Interviewer: A tryptophan lies on a strand of our target, a phage ABA sandwich domain-containing protein from a marine sediment metagenome. Here are the sequences.

Target: MTKEMKEYIKECDCQEIQQLWKQRKERKDCLYIPSLSWVKKEMGKKFRNLYTENEVWICTYYSKFKFDFAWAVRSSPRLACIEALKAIINELTKLEANIVISEG

Starting binder: QPRPGENLTAQDLLEANQLFQELVARRRRGELTEEDRERLRAEAERIEDFLDRTEGQVAGMPPNAQLHHLIFAFLLEQMRAFLRSN

This is the structural model for those sequences.
Amino acid sequence: MTKEMKEYIKECDCQEIQQLWKQRKERKDCLYIPSLSWVKKEMGKKFRNLYTENEVWICTYYSKFKFDFAWAVRSSPRLACIEALKAIINELTKLEANIVISEG
Amino acid sequence: QPRPGENLTAQDLLEANQLFQELVARRRRGELTEEDRERLRAEAERIEDFLDRTEGQVAGMPPNAQLHHLIFAFLLEQMRAFLRSN
Repeated sequence: MTKEMKEYIKECDCQEIQQLWKQRKERKDCLYIPSLSWVKKEMGKKFRNLYTENEVWICTYYSKFKFDFAWAVRSSPRLACIEALKAIINELTKLEANIVISEG
Repeated sequence: QPRPGENLTAQDLLEANQLFQELVARRRRGELTEEDRERLRAEAERIEDFLDRTEGQVAGMPPNAQLHHLIFAFLLEQMRAFLRSN
């Protein structure tokens, strides 16, 4: 198993990714390790671009808190995209909390 | 004699971004040192020098190079904000 794959597995071993897996009714006994295509699909309309230069991967995405522009920079496309997805998920949770506070 | 300024690459962006994320985490754990702050300040100065030297050339760059330039500028702003706090 490559160093990149070991790191990717560790990045997926978190509440926000595994809770999303449970919502999709995947197998309960396994750590869910998503494919790149699944990660991009889950980012949905927040996904902007994924590209490489000199073997550095940059995933850009839309963020409500960062002037509609944010990034993840990693050594592989999976690492860049999973970091972006995790940030998007955490941003949505934070935004929901802010809406409740503002209204309440 | 002045040394030539560096042109920053995608690898430099990866390393600068990793350094910043690491130091943000260290501060959250109460483990940030003055040496860590000096490392970050030095990196911010490298980025600032690069951005200042290349500002007039950005419009002629390919789209991905313009995007790298923009990301470096946002990263620099975040580093400066971090350094001003605490």

How does this minibinder meet the tryptophan?

Designer: Its first and third helices both reach target Trp71, with target Tyr51, Phe69 and Val73 also in the interface. All structures and binding effects here are computed predictions, not laboratory measurements.

Interviewer: The first design changes binder Leu13 to Val and Phe74 to Val. Leu13 rests on target Val73, and Phe74 on target Phe69 and Trp71. What happens?

Designer: Predicted affinity falls sharply, and no reliable pose emerges. Shortening both side chains may leave gaps, though either could be responsible.

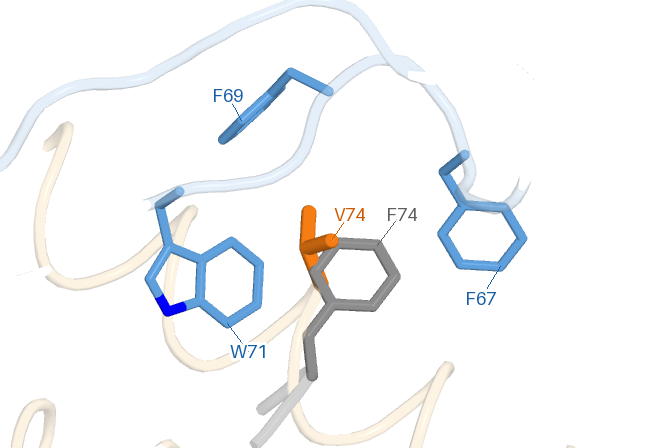
Phe74 to Val near target Phe67, Phe69 and Trp71, with the old side chain gray, the new orange and the target blue. Here and below, any dashes link polar atoms that lie close in one sampled model; the text goes by what most predictions agree on, which may be fewer bonds.

Interviewer: What about Leu70 to Ile with Gln78 to Trp? The old residues touch target Phe69 and Trp71, respectively.

Designer: That is a poorer predicted binder, with an uncertain placement. Isoleucine suits helices less well than leucine, and tryptophan may be too bulky here.

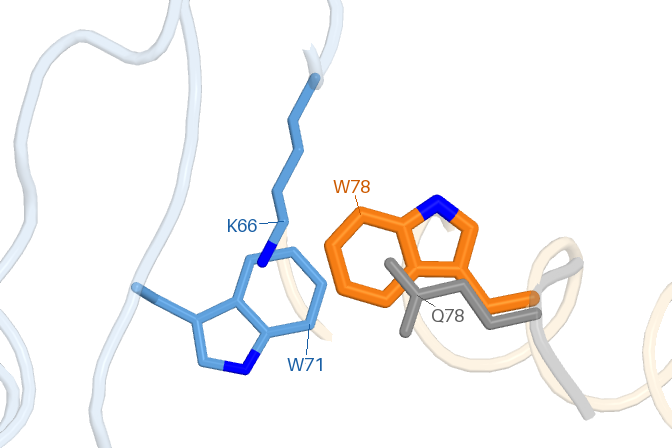
Gln78 to Trp near target Lys66 and Trp71.

Interviewer: Next come Ala10 to Lys and Phe74 to Met. Ala10 lies against target Glu53 and Val56, Phe74 against Phe69 and Trp71.

Designer: It comes out far behind in the prediction and has no dependable pose. Lysine could in principle pair with target Glu53, but may not fit where alanine does.

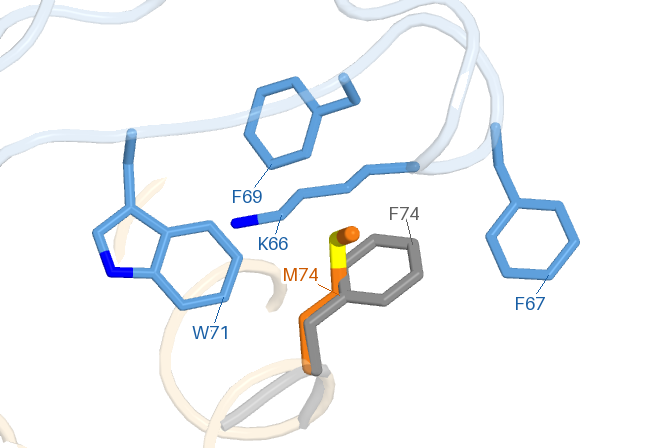
Phe74 to Met, overlaid on the earlier pose, near target Phe67, Phe69 and Trp71.

Interviewer: And Glu34 to Pro, in the second helix, with no lasting target contact?

Designer: Predicted affinity is about unchanged. Proline makes no steady contact either, and the starting design remains the running best.

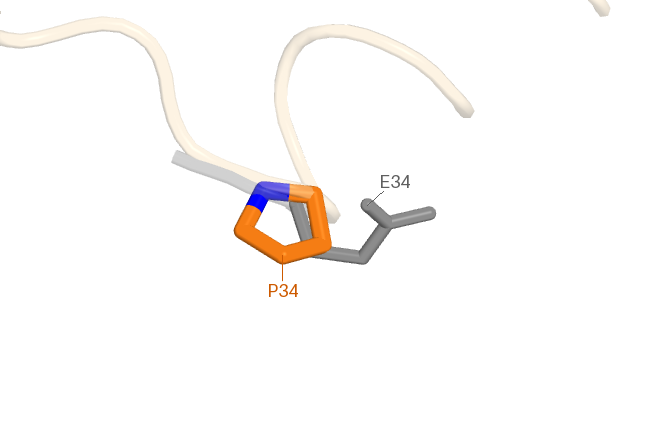
Glu34 to Pro, with no target residue close enough to draw.

Interviewer: Take Phe74 to Asn with Gln78 to Leu. Both old residues touch target Trp71, and Phe74 also meets Phe69.

Designer: This is expected to be a stronger binder, and it becomes the running best. Asn74 lies against target Phe67 and Trp71, while Leu78 reaches Trp71, Leu95 and Asn98. Leucine plausibly suits that largely nonpolar patch, though the pair shares the credit.

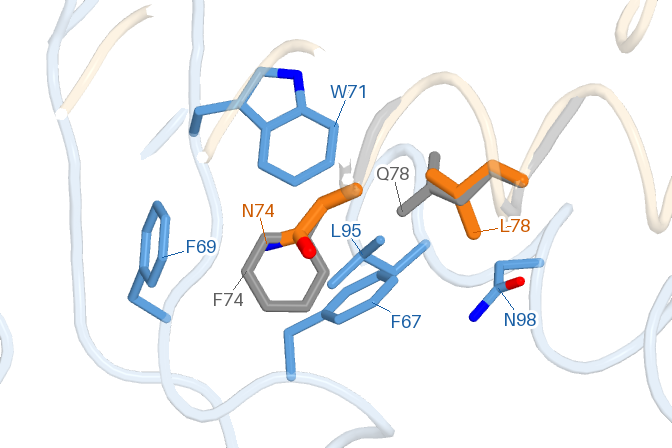
Phe74 to Asn and Gln78 to Leu near target Phe67, Trp71 and Leu95, with the old binder overlaid on the new pose.

Interviewer: Then Leu78 to Asn alone, replacing the residue on target Trp71, Leu95 and Asn98?

Designer: Predicted affinity decreases. Asn78 only grazes target Lys66 and Trp71. This isolates position 78, and suggests that a short polar side chain cannot replace leucine's hydrophobic packing.

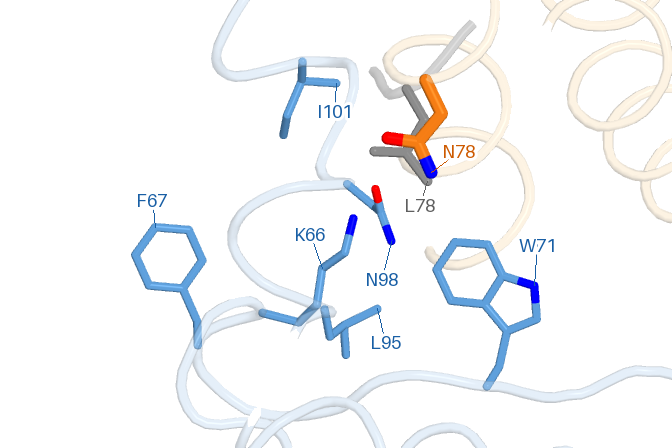
Leu78 to Asn near target Lys66, Trp71 and Leu95.

Interviewer: How about Ala10 to Met and Leu13 to Phe? Ala10 touches target Glu53 and Val56, and Leu13 touches Val73.

Designer: It is a much poorer predicted binder, without a trustworthy pose. Both side chains grow, which may push the first helix off the target's strands.

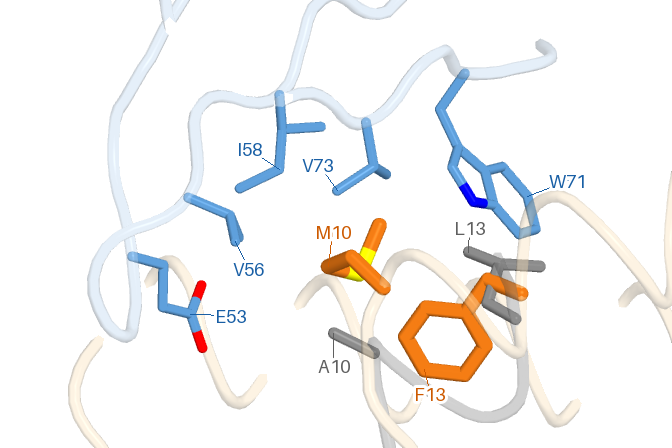
Ala10 to Met and Leu13 to Phe near target Glu53, Val56 and Val73.

Interviewer: Now Asn74 to Ser and Leu78 to Ala. Asn74 contacts target Phe67 and Trp71; Leu78 contacts Trp71, Leu95 and Asn98.

Designer: The design comes out behind in the prediction. Ser74 keeps only Trp71, and Ala78 has no steady partner. The pose shifts, and binder Asn17 loses its hydrogen bond to Trp71. The smaller pair probably leaves too little support around that ring.

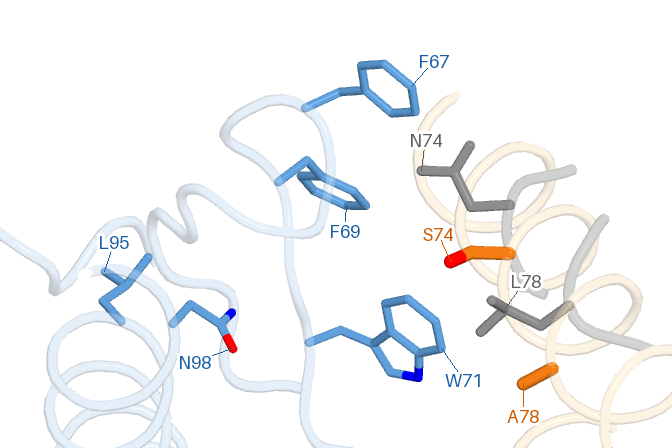
Asn74 to Ser and Leu78 to Ala near target Phe67, Trp71 and Leu95.

Interviewer: What of Leu14 to Gln with Glu77 to Met? Leu14 sits among target Val56, Val73 and Arg74, and Glu77 touches target Phe67.

Designer: Predicted affinity decreases steeply, and the binder's position is unresolved. Burying a polar amide between valines is a likely cost, but methionine may contribute.

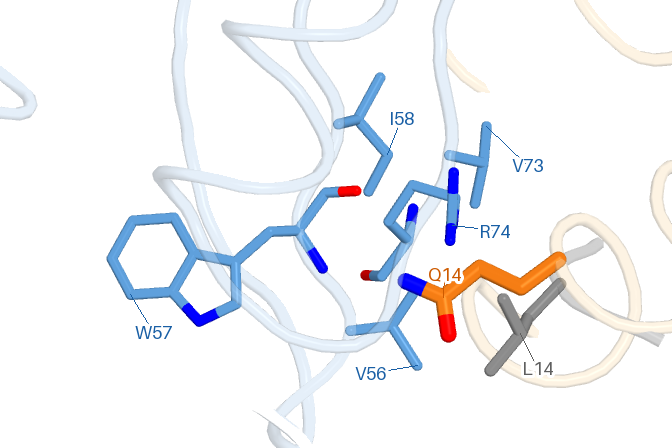
Leu14 to Gln, overlaid on the earlier pose, near target Val56, Val73 and Arg74.

Interviewer: Consider Pro62 to Ser and Leu67 to Gln. Pro62 is in a loop without steady target contact; Leu67 leans on target Tyr51, Thr60 and Phe69.

Designer: Predicted affinity rises, making this the running best. Gln67 still touches Tyr51 and Phe69 and adds a hydrogen bond to target Arg48, while binder Leu78 picks up target Lys66. Glutamine seems suited to this boundary between aromatic and polar surface. Ser62 finds no steady partner, but could matter through the loop's shape.

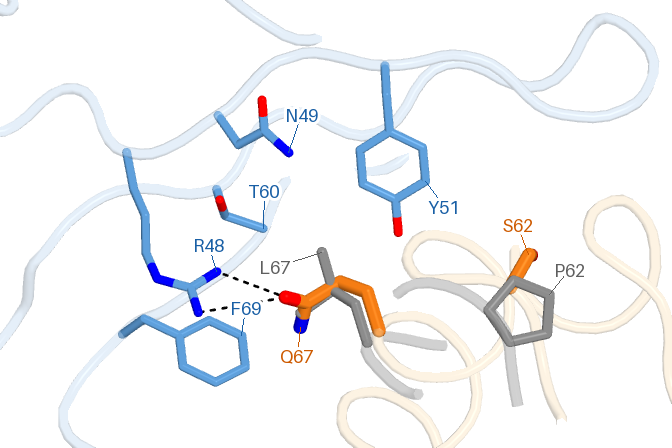
Leu67 to Gln and Pro62 to Ser, with target Arg48, Tyr51 and Phe69.

Interviewer: And Gln21 to Lys with Glu77 to Ile? Gln21 hydrogen bonds to target Glu83, and Glu77 rests on target Phe67.

Designer: The prediction comes out roughly level, so neither is kept. Lys21 forms a salt bridge with Glu83 but also approaches the positive target Arg74, and the effects may cancel. Ile77 retains the Phe67 contact.

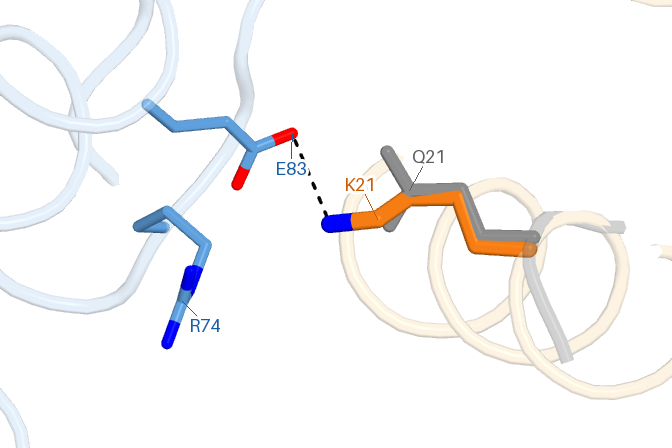
Gln21 to Lys near target Arg74 and Glu83.

Interviewer: Next, Ala10 to Leu and Asn74 to Ile. Ala10 meets target Glu53 and Val56; Asn74 meets Phe67 and Trp71.

Designer: It is expected to be a far weaker binder, and no convincing pose forms. Every enlargement of Ala10 so far accompanies a large predicted loss, suggesting tight space, although each comes with a second substitution.

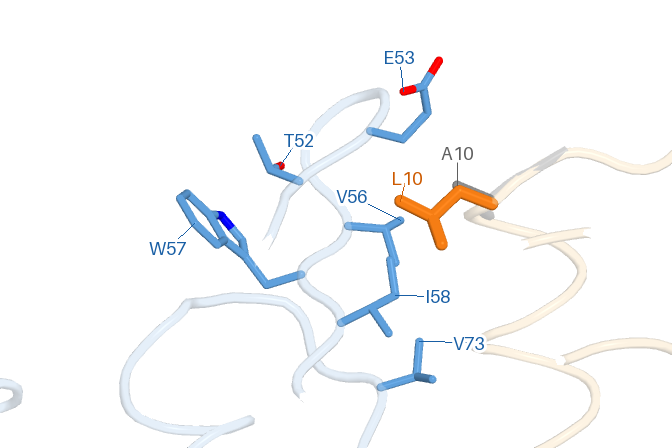
Ala10 to Leu, overlaid on the earlier pose, near target Glu53 and Val56.

Interviewer: What does His68 to Thr do? The histidine hydrogen bonds to target Tyr51 and lies against Tyr51, Glu53 and Ile58.

Designer: Predicted affinity increases, and this becomes the running best. Thr68 hydrogen bonds to target Tyr51 and Glu53, with a backbone hydrogen bond to Tyr51 too. The pose shifts: binder Gln11 meets target Val56, binder Asn64 bonds to target Asn49, and Leu78 leaves Lys66. A compact side chain with a hydroxyl probably lets the helix settle better against these polar groups.

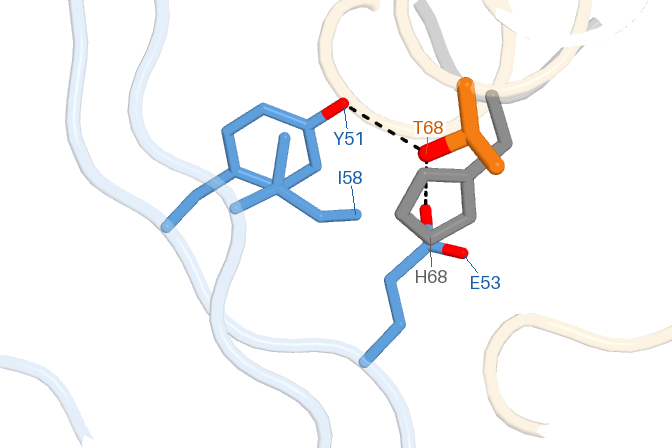
His68 to Thr near target Tyr51, Glu53 and Ile58.

Interviewer: And Leu76 to Ala, a third-helix position without regular target contact?

Designer: Predicted affinity holds about steady. Alanine also stays out of the interface, and the substitution is not carried forward.

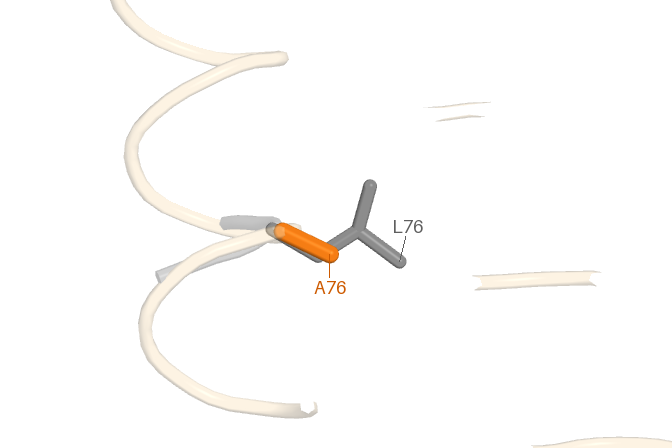
Leu76 to Ala, with no target residue near enough to show.

Interviewer: How about Thr9 to Asn, in a loop, and Phe50 to Trp, in the second helix? Neither old residue consistently touches the target.

Designer: It is a comparable predicted binder, so the running best stands. Asn9 touches target Asn54, and binder Ala10 and Gln11 gain hydrogen bonds to that residue. Trp50 has no steady contact. Binder Thr68 loses its packing against target Glu53, perhaps offsetting the gains.

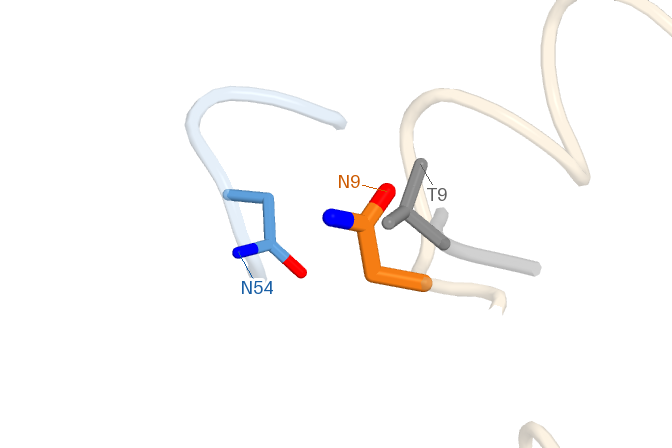
Thr9 to Asn beside target Asn54.

Interviewer: Then Gln11 to Val and Leu13 to Trp, whose old residues touch target Val56 and Val73, respectively?

Designer: Predicted affinity falls a long way, with no well-defined pose. Smaller and larger replacements for Leu13 both accompany losses, so leucine may be the fitting size, though none is tested alone.

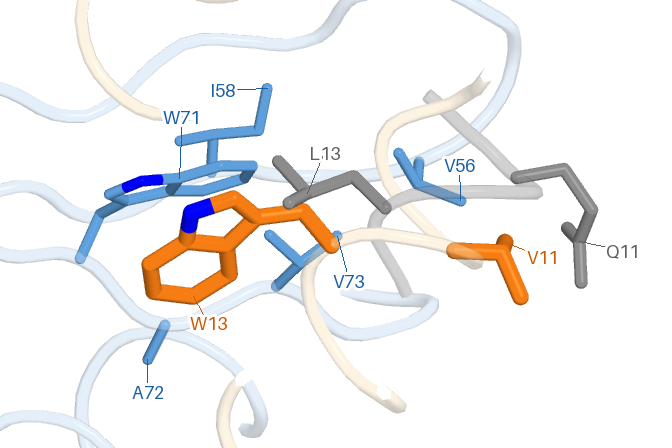
Leu13 to Trp and Gln11 to Val near target Val56, Trp71 and Val73.

Interviewer: What about Arg28 to His and Phe82 to Met, in the first and third helices, both lacking steady target contacts?

Designer: Predicted affinity scarcely moves, and neither is kept. The new residues likewise have no regular partners. Binder Gln67 trades its hydrogen bond to target Arg48 for bonds to Asn49 and Thr60, apparently an even exchange.

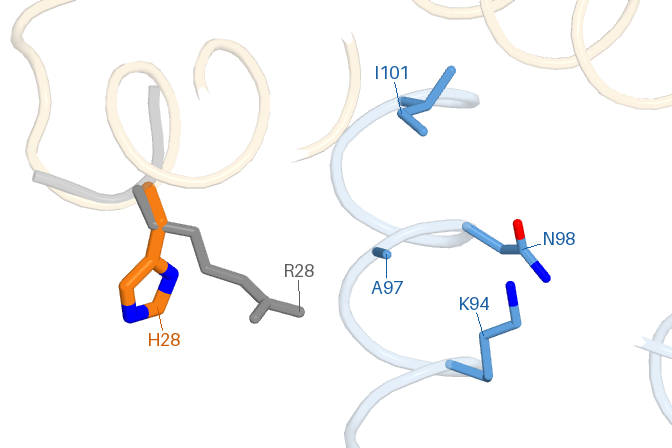
Arg28 to His near target Lys94, Asn98 and Ile101.

Interviewer: And Thr9 to Asn with Asp52 to Arg, in the second helix? Neither old residue holds a target contact.

Designer: It comes out about even in the prediction. Asn9 and the backbone of binder Ala10 again engage target Asn54, and binder Ser85 touches target Glu103, while Arg52 has no steady partner. Thr68 again loses packing on Glu53, so contacts gained at the edge may simply replace others.

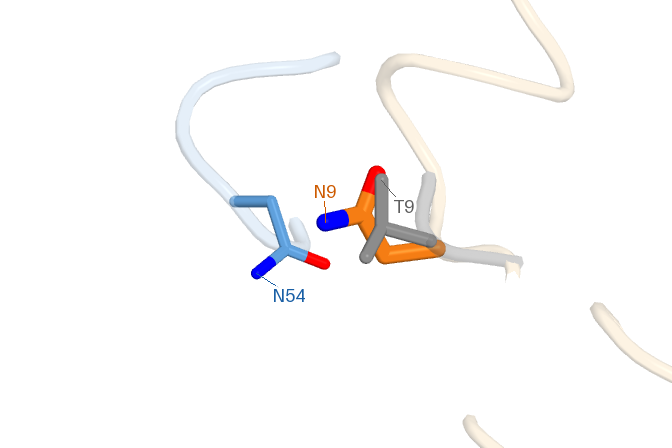
Thr9 to Asn next to target Asn54.

Interviewer: Which design is best overall?

Designer: The one carrying Pro62 to Ser, Leu67 to Gln, His68 to Thr, Phe74 to Asn and Gln78 to Leu. It is expected to be a far stronger binder than the start, and its interface is confidently predicted.

Final binder: QPRPGENLTAQDLLEANQLFQELVARRRRGELTEEDRERLRAEAERIEDFLDRTEGQVAGMSPNAQQTHLIFANLLELMRAFLRSN

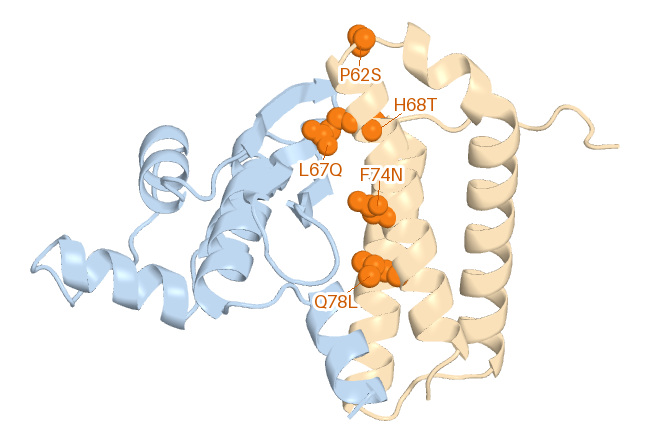
The final complex, with the target pale blue, the binder pale orange and substituted side chains as orange spheres.

Interviewer: So what does this target want?

Designer: The predictions favor nonpolar packing around target Trp71, from binder Ile71, Leu75 and Leu78, with Asn74 alongside and Asn17 supplying a hydrogen bond. Binder Leu70 and Ile71 cover target Phe69. Toward target Arg48, Asn49, Tyr51 and Glu53, they favor hydrogen-bonding side chains: binder Asn64, Gln67 and especially Thr68, whose benefit appears on its own.

On the first helix, they favor a small residue at 10, leucines at 13 and 14 against the target's valines, and a partner for target Glu83 at 21. They disfavor a short polar residue at 78. With less certainty, since those substitutions come in pairs, they also disfavor enlarging Ala10, resizing Leu13, making Leu14 polar, placing Val, Met or Ile at 74, and putting Ala or Trp at 78.